# An antibody Fv against a bacterial ribonuclease P protein

The binder, an antibody Fv, covered a surface of helices, loops and the N-terminus on the ribonuclease P protein component from Gammaproteobacteria. All structures and binding effects described here were computed, not measured.

Target: MTSYTFTRELRLLTPAQFKSVFAKPIKASSAEITLLAIPNSEQHPRIGLTVAKRFVKKAHQRNRIKRIIRDNFRLHQHELPPVDIVVLVRNGVVEMENAELHKLVEKLWRKLTRRYNG

Starting Fv: VH: DVKLVESGGGLVKLGGSLKLSCAASGFTFKDFYMSWVRQTPEKRLELVAVITGTGWFKYYPDTVKGRFTISRDNAQNTLYLQMSSLKSEDTALYYCAREKKNERGIFDYWGQGTTLTVSS VL: DVVMTQTPLSLPVSLGDQASISCRSSQSLVSSSGNNSLHWYLQKPGQSPKLLIYKASNRASGVPDRFSGSGSGTDFTLKISRVEAEDLGVYFCSQSLQVQVTFGGGTKLEIK

Structure prediction before any mutation:
């Protein structure tokens, strides 16, 4: 039985892990969201979420955006390459409906996955 | 009981094409990563291709990248390997292999294999 | 590419002997979560490979306890405490640290 739980192992936890992603990342982006990623030495992808207050002012919106991205990642974790992903958002993301945001994130996971196989 | 049955092997000329199939049964096929692994005449084992459950991610070593395509039909419980621009070094016994659940790169079931011979 | 080197290439034994097979990798196989991404397969004569040991020391389902795996980092060992006729064949180690899984060249366990 396949597990879709968002376990601690799926998270970027340390500043060093984040710093590694920013050095020379694979990039997949839209106007609203940028994914940065590097290959990792795990058996699965990992995700680090940042939703900056300067781009998303209201706390409930930051929490909504984080939840949607995290849930979408969790549900697709087994279709992704073994990469460490940092998610960056811009203010345009606030205006997106939940279903629209889910579709955008799914499109970006797939774009990232195509670009991984260099 | 898990069963993997490869078919489609044969004799092909240099530069030719061939498509392998693997019929899967005894498990929920869509939930498992699947791989092709080949065994050369020298008996060495080599990964050929990997595909995730719904096929978003596929991986190929450089030796076959651009020439081989892994695919799956989850409605028919079938794995495929489309091979083109075949070289003599592609001569091998090709196994369909299932990856252990939640353990990428660990092959817990293997088929009996189907033989590809590439001739000049 | 991670190179996997097995020794010996051939291991002649008598039934009931203890057997030991070595696998060395060109780089550490320890993941960032602390697991050793090293696995062992047995290919019996005329058969396809079967998983014996995964993550260095975990026996696959149905594998007798006379098989044990040990090691960490770059050096790994498979031991068979008392060799039986069904244990004969070629043993392969493999690594899955990288998405490009690679295998050792094999060790043939055979009767003297």
């Amino acid at each position: 039985m396949t597990s879709y739980t968002f376990t601690r192992e799926l998270r970027l936890l340390t500043p060093a892990q984040f710093k590694s992603v920013f050095a020379k990342p694979i990039k997949a982006s839209s106007a609203e969201i940028t994914l940065l990623a590097i290959p990792n030495s795990e058996q699965h992808p990992r995700i680090g979420l940042t939703v900056a207050k300067r781009f998303v002012k209201k706390a409930h919106q930051r929490n909504r955006i984080k939840r949607i991205i995290r849930d979408n990642f969790r549900l697709h974790q087994h279709e992704l390459p073994p990469v460490d992903i940092v998610v960056l958002v811009r203010n345009g993301v606030v205006e997106m409906e939940n279903a629209e945001l889910h579709k955008l994130v799914e499109k970006l996971w797939r774009k990232l996955t195509r670009r991984y196989n260099g | 009981d898990v069963k993997l049955v490869e078919s489609g092997g044969g004799l092909v000329k240099l530069g030719g094409s061939l498509k392998l199939s693997c019929a899967a049964s005894g498990f929920t096929f869509k939930d498992f990563y699947m791989s092709w692994v080949r065994q050369t005449p020298e008996k060495r084992l080599e990964l050929v291709a990997v595909i995730t459950g719904t096929g978003w991610f596929k991986y190929y070593p450089d030796t076959v990248k651009g020439r081989f395509t892994i695919s799956r039909d989850n409605a028919q419980n079938t794995l495929y390997l489309q091979m083109s621009s075949l070289k003599s070094e592609d001569t091998a016994l090709y196994y369909c292999a299932r990856e252990k659940k939640n353990e990428r790169g660990i092959f817990d079931y293997w088929g009996q294999g189907t033989t590809l011979t590439v001739s000049s | 590419d991670v190179v996997m080197t097995q020794t010996p290439l051939s291991l002649p034994v008598s039934l009931g002997d203890q057997a030991s097979i070595s696998c060395r990798s060109s780089q550490s196989l320890v993941s960032s979560s602390g697991n050793n991404s090293l696995h062992w397969y047995l290919q019996k004569p005329g058969q396809s490979p079967k998983l014996l040991i995964y993550k260095a020391s975990n026996r696959a389902s149905g594998v007798p306890d006379r098989f044990s795996g040990s090691g960490s980092g770059t050096d790994f060992t498979l031991k068979i405490s008392r060799v039986e006729a069904e244990d004969l064949g070629v043993y392969f180690c493999s690594q899955s640290l990288q998405v490009q899984v690679t295998f050792g060249g094999g060790t043939k366990l055979e009767i003297k």

Numbering runs sequentially along each chain, without an antibody numbering scheme. Each step mutated the best design so far, called the reference, and was compared with it.

## Around target H78, E79 and the S41–Q43 loop

In step 1, the predicted effect of heavy-chain T52I with light-chain S33P on binding was strongly negative. T52, in CDR-H2, had hydrogen-bonded to target E79 and rested against it, while S33, in CDR-L1, only grazed target E42. The variant could not be placed reliably. Isoleucine has no hydroxyl to offer a carboxylate and proline restricts a loop, so either could have been responsible.

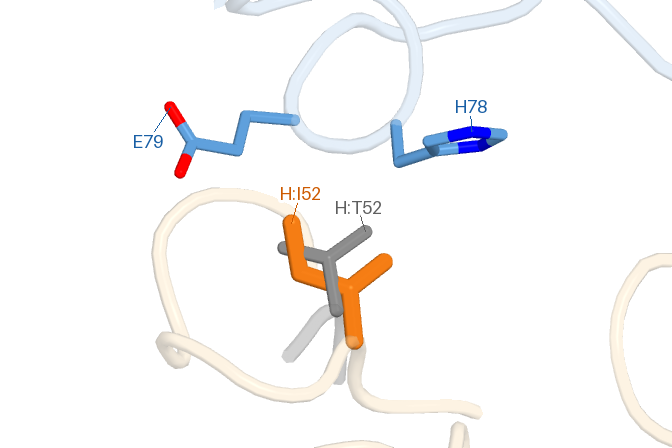
Heavy-chain T52I near target H78 and E79, with the old side chain in gray, the new one in orange and target residues in blue. Dashes in these pictures mark polar contacts in a single prediction; the text follows the consensus of the predictions, so the two can differ.

In step 2, light-chain S32K had essentially no effect on predicted binding and was not kept. This CDR-L1 position retained its backbone hydrogen bond to target E42, but its side chain now lay against the glutamate instead of bonding to it. Any attraction to E42 may have been offset by the like charge of target R46 nearby.

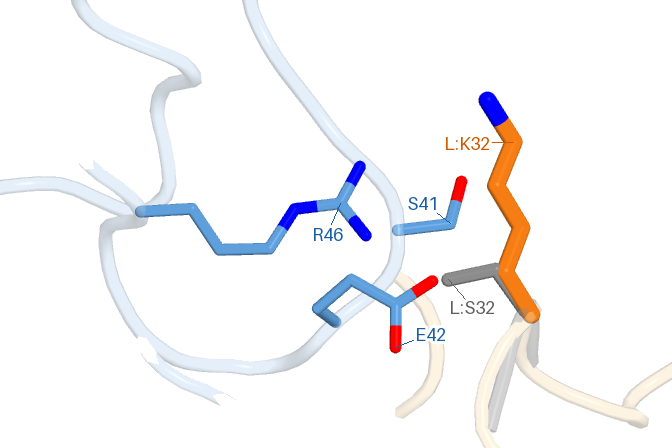
Light-chain S32K with target S41, E42 and R46.

The step 3 binder, bearing heavy-chain Y33S and light-chain L97Y, was predicted to engage the target about as tightly as the reference, which stayed in place. In CDR-H1, serine gave up the tyrosine's packing on target H78 and its bond to that residue's backbone. In CDR-L3, Y97 only brushed target S41, where leucine had packed. Heavy-chain N102 and R104 picked up contacts with H78, perhaps compensating.

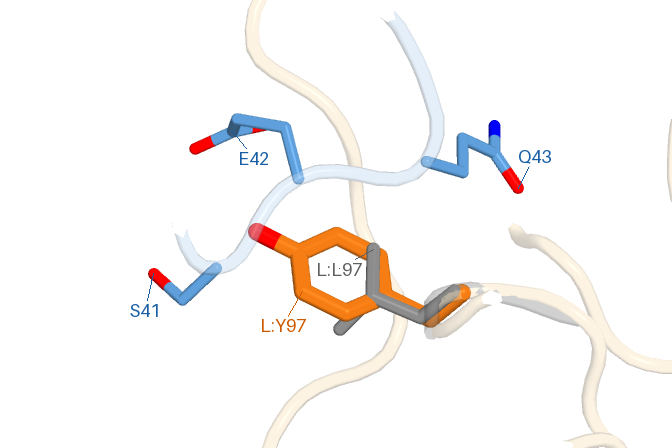
Light-chain L97Y near target S41, E42 and Q43, with the old binder laid onto the new pose.

In step 4, the prediction for light-chain S33N with V99T was, in a word, neutral, and neither was retained. Position 33 swapped a glancing contact with target E42 for one with E9. In CDR-L3, V99 had skimmed target Y116, whereas the threonine hydrogen-bonded to Q43, without evident net benefit.

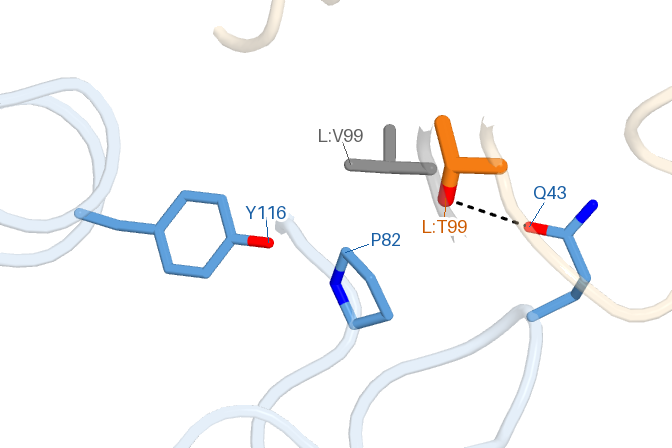
Light-chain V99T with target Q43, P82 and Y116.

Modelling of heavy-chain Y33R with light-chain S96T in step 5 suggested poorer binding. T96, in CDR-L3, preserved the serine's backbone bond to target Q43, but R33 scarcely reached H78, where the tyrosine had packed and bonded. Heavy-chain G55 and W56 lost backbone bonds to target E79, and R104 lost its bond to L80. Step 3 had tolerated losing the ring, so an ill-fitting arginine was a likelier cause, though S96T could not be excluded.

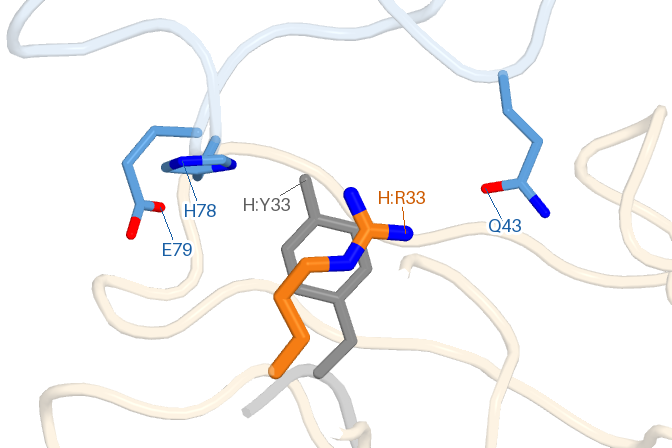
Heavy-chain Y33R with target Q43, H78 and E79.

## CDR-H3, the target backbone and the N-terminus

In step 6, heavy-chain K101Y with R104H, both in CDR-H3, had a strongly negative effect on computed binding. Y101 kept the lysine's packing on target M1 and T2 and added hydrogen bonds to T2. R104 had bonded to the backbone of target Q43, Q77 and L80, whereas histidine merely packed on Q43. The shorter side chain presumably could not bridge these segments.

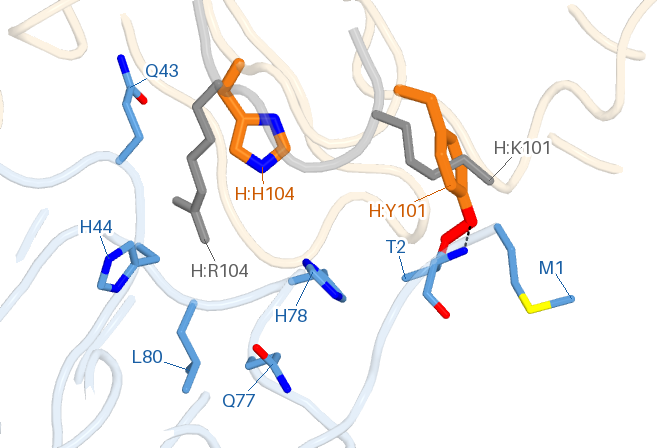
Heavy-chain R104H and K101Y with target M1, T2, Q43, Q77 and L80.

Heavy-chain R104L with light-chain L97R, in step 7, was predicted to be highly unfavorable. R97 replaced simple packing on target S41 with a bond to its backbone and a salt bridge to E42. L104 still lay against target Q43 but, having no side-chain donors, lost the arginine's hydrogen bonds. The new salt bridge apparently could not make up for them.

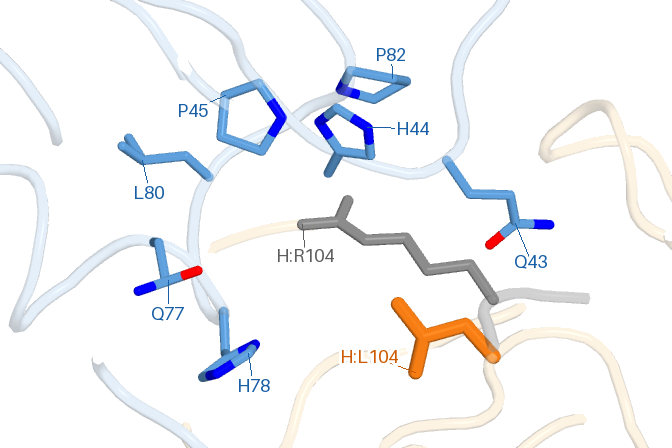
Heavy-chain R104L with target Q43, Q77 and L80.

The step 8 binder, bearing only heavy-chain R104M, was expected to engage the target far less tightly than the reference. No dependable pose emerged. Methionine is long and flexible like arginine but lacks its charged guanidinium group, which can donate hydrogen bonds to several backbone carbonyls at once. This isolated mutation implied that the group mattered more than length alone.

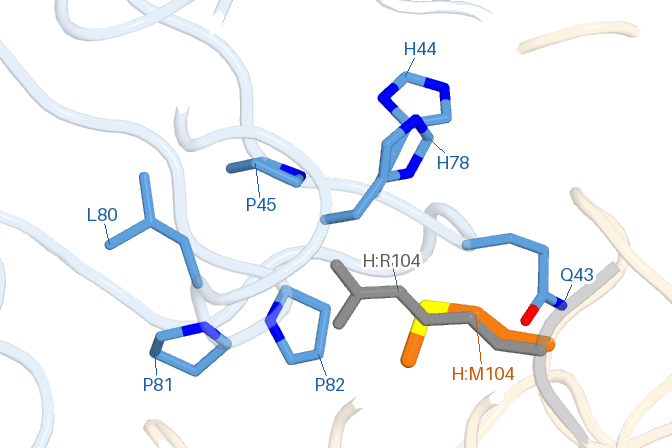
Heavy-chain R104M near target Q43, H78 and L80, with the variant laid onto the earlier design's pose.

In step 9, the prediction for heavy-chain R104S with light-chain S32D was much worse, again without a trustworthy pose. Serine is polar but probably too short to span the arginine's partners. Aspartate also put a negative charge where S32 had bonded to target E42, which may have added to the loss.

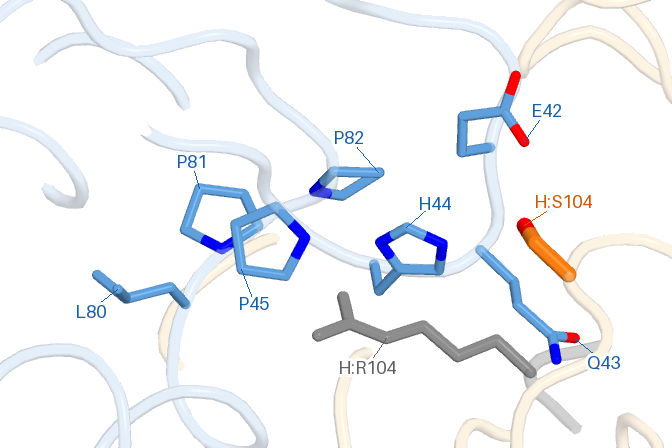
Heavy-chain R104S with target E42, Q43 and L80.

Modelling of heavy-chain G55S with K101A in step 10 suggested better binding, and this variant became the reference. S55, in CDR-H2, kept the glycine's backbone bond to target E79. A101 still touched target M1 but no longer T2, while new hydrogen bonds joined the heavy-chain D31 backbone to T2 and heavy-chain N102 to the target S3 backbone. Trimming the lysine may have let the N-terminus settle closer, although the two mutations were not separated.

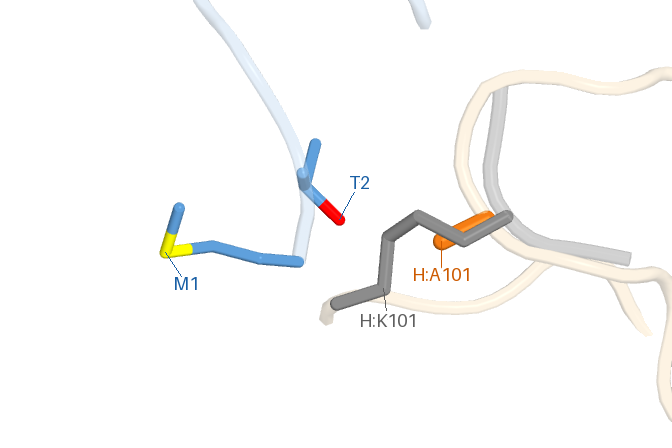
Heavy-chain K101A with target M1 and T2.

In step 11, the predicted effect of heavy-chain N102L with R104I was strongly negative, and the complex could not be modelled with confidence. N102, in CDR-H3, had bonded to the backbone of target M1 and S3 and packed on T2. Both mutations removed hydrogen-bonding groups, but step 8 suggested that losing R104 could suffice.

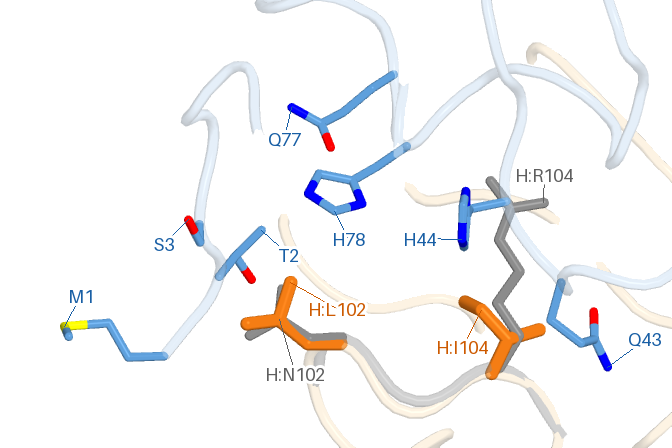
Heavy-chain R104I and N102L near target M1, S3, Q43 and Q77, with the variant laid onto the earlier design's pose.

## CDR-H2 and the helix bearing target H78 and E79

Heavy-chain T52S, alone in step 12, was predicted to be favorable and was carried forward. Serine retained both the hydrogen bond to target E79 and the packing against it. The backbone bonds from heavy-chain D31 to target T2 and from S55 to E79 disappeared, so the contacts did not explain the gain. Dropping the methyl group may have eased a tight fit.

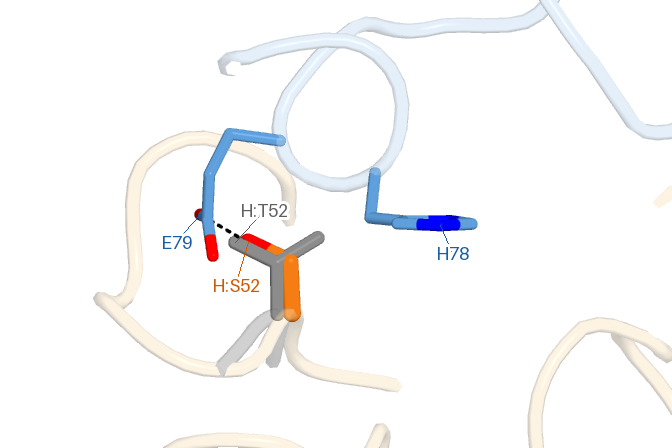
Heavy-chain T52S with target H78 and E79.

The step 13 binder, bearing heavy-chain S52Y and N102L, was predicted to engage the target far less tightly than the reference. Y52 lay against target E79 without bonding to it, and L102 touched T2 but lost the bonds to the M1 and S3 backbone. Backbone bonds from heavy-chain W56 to E79 and from light-chain Q98 to target Q43 also vanished. Packing seemed a poor substitute for these polar contacts, though each mutation's share was unknown.

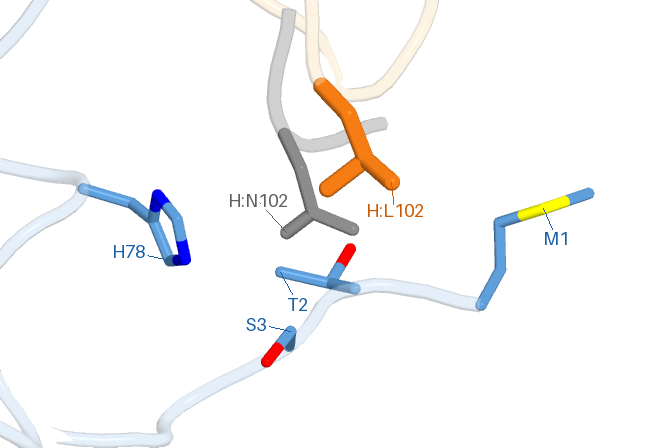
Heavy-chain N102L with target M1, T2 and S3.

In step 14, the prediction for heavy-chain Y33F with G53L was better, and both entered the reference. F33 kept a ring against target H78 while giving up the tyrosine's hydrogen bond. L53, in CDR-H2, traded the glycine's backbone bond to target E79 for packing on H78, and heavy-chain D31 regained its bond to target T2. Together the two nonpolar side chains plausibly enclosed the histidine more snugly.

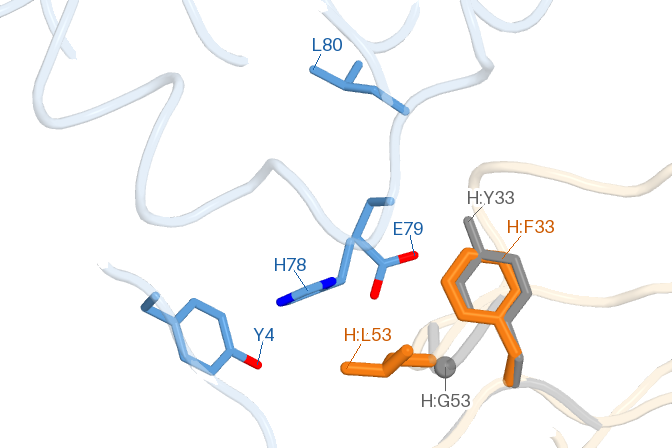
Heavy-chain G53L and Y33F with target Y4, H78 and E79.

Modelling of heavy-chain S52H with W56E in step 15 suggested far poorer binding and yielded no reliable pose. W56, in CDR-H2, had rested across target H76, E79, L80, E106, W109 and R110. Glutamate removed that broad aromatic face and brought negative charge near E79 and E106, while histidine may have crowded the serine's site beside E79. Either change could have been disruptive.

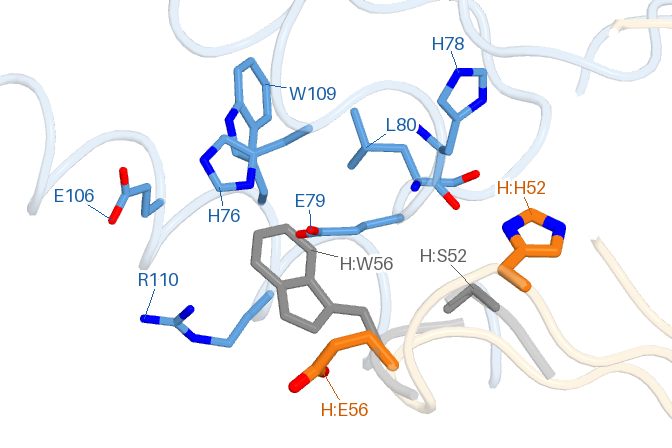
Heavy-chain W56E and S52H with target H76, E79, E106, W109 and R110.

In step 16, heavy-chain L53I with light-chain S31F had a strongly negative effect on predicted binding. I53 recovered a backbone bond to target E79 but stopped packing on H78. In CDR-L1, F31 packed on target E42 and Q43, where serine had only grazed E42. Heavy-chain R104 lost its bonds to the Q43 and Q77 backbone, although its own backbone now bonded to Q43. Isoleucine's branching or the bulky ring beside Q43 may have displaced this arrangement.

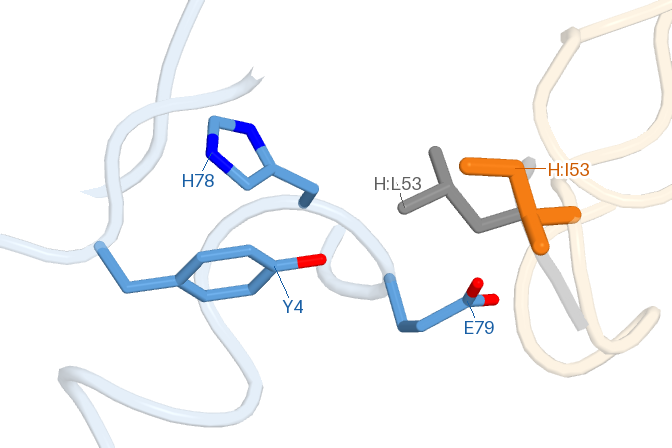
Heavy-chain L53I with target Y4, H78 and E79.

## The interface as a whole

The best design was that of step 14, with a confidently modelled interface and far better predicted binding than the start. It carried heavy-chain Y33F, T52S, G53L, G55S and K101A, with the light chain unchanged.

Final Fv: VH: DVKLVESGGGLVKLGGSLKLSCAASGFTFKDFFMSWVRQTPEKRLELVAVISLTSWFKYYPDTVKGRFTISRDNAQNTLYLQMSSLKSEDTALYYCAREKANERGIFDYWGQGTTLTVSS VL: DVVMTQTPLSLPVSLGDQASISCRSSQSLVSSSGNNSLHWYLQKPGQSPKLLIYKASNRASGVPDRFSGSGSGTDFTLKISRVEAEDLGVYFCSQSLQVQVTFGGGTKLEIK

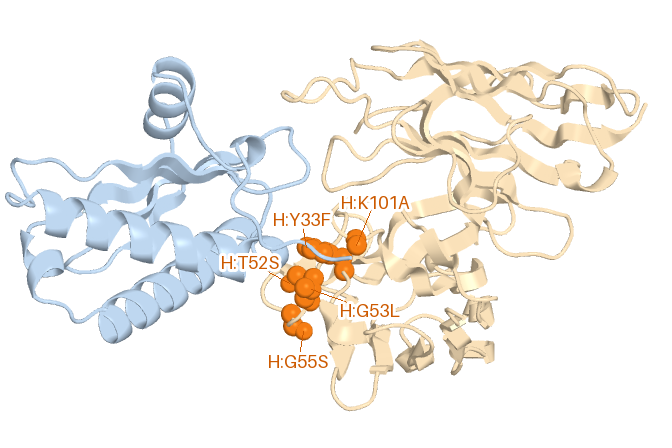
The final complex, with the target in pale blue, the binder in pale orange and side chains differing from the start as orange spheres.

The predictions most clearly favored arginine at heavy-chain 104, bonding to the backbone of target Q43, Q77 and L80, and a small hydroxyl side chain at heavy-chain 52 facing target E79, with serine preferred to threonine. Paired mutations gave less certain support to phenylalanine and leucine at heavy-chain 33 and 53 around target H78, tryptophan at 56 against the helices, and a small residue at 101 with asparagine at 102 along the target's N-terminus. Heavy-chain T54 bonded to target E79 and F57 packed on P81, P82, T113 and Y116, but neither was varied.

The predictions argued against replacing heavy-chain R104 and, more tentatively, against bulk at heavy-chain 52, arginine at 33, acid at 56 or leucine at 102. No variant with a mutated light chain improved predicted binding, and new contacts with target E42 or Q43 never made up for weakened heavy-chain anchors.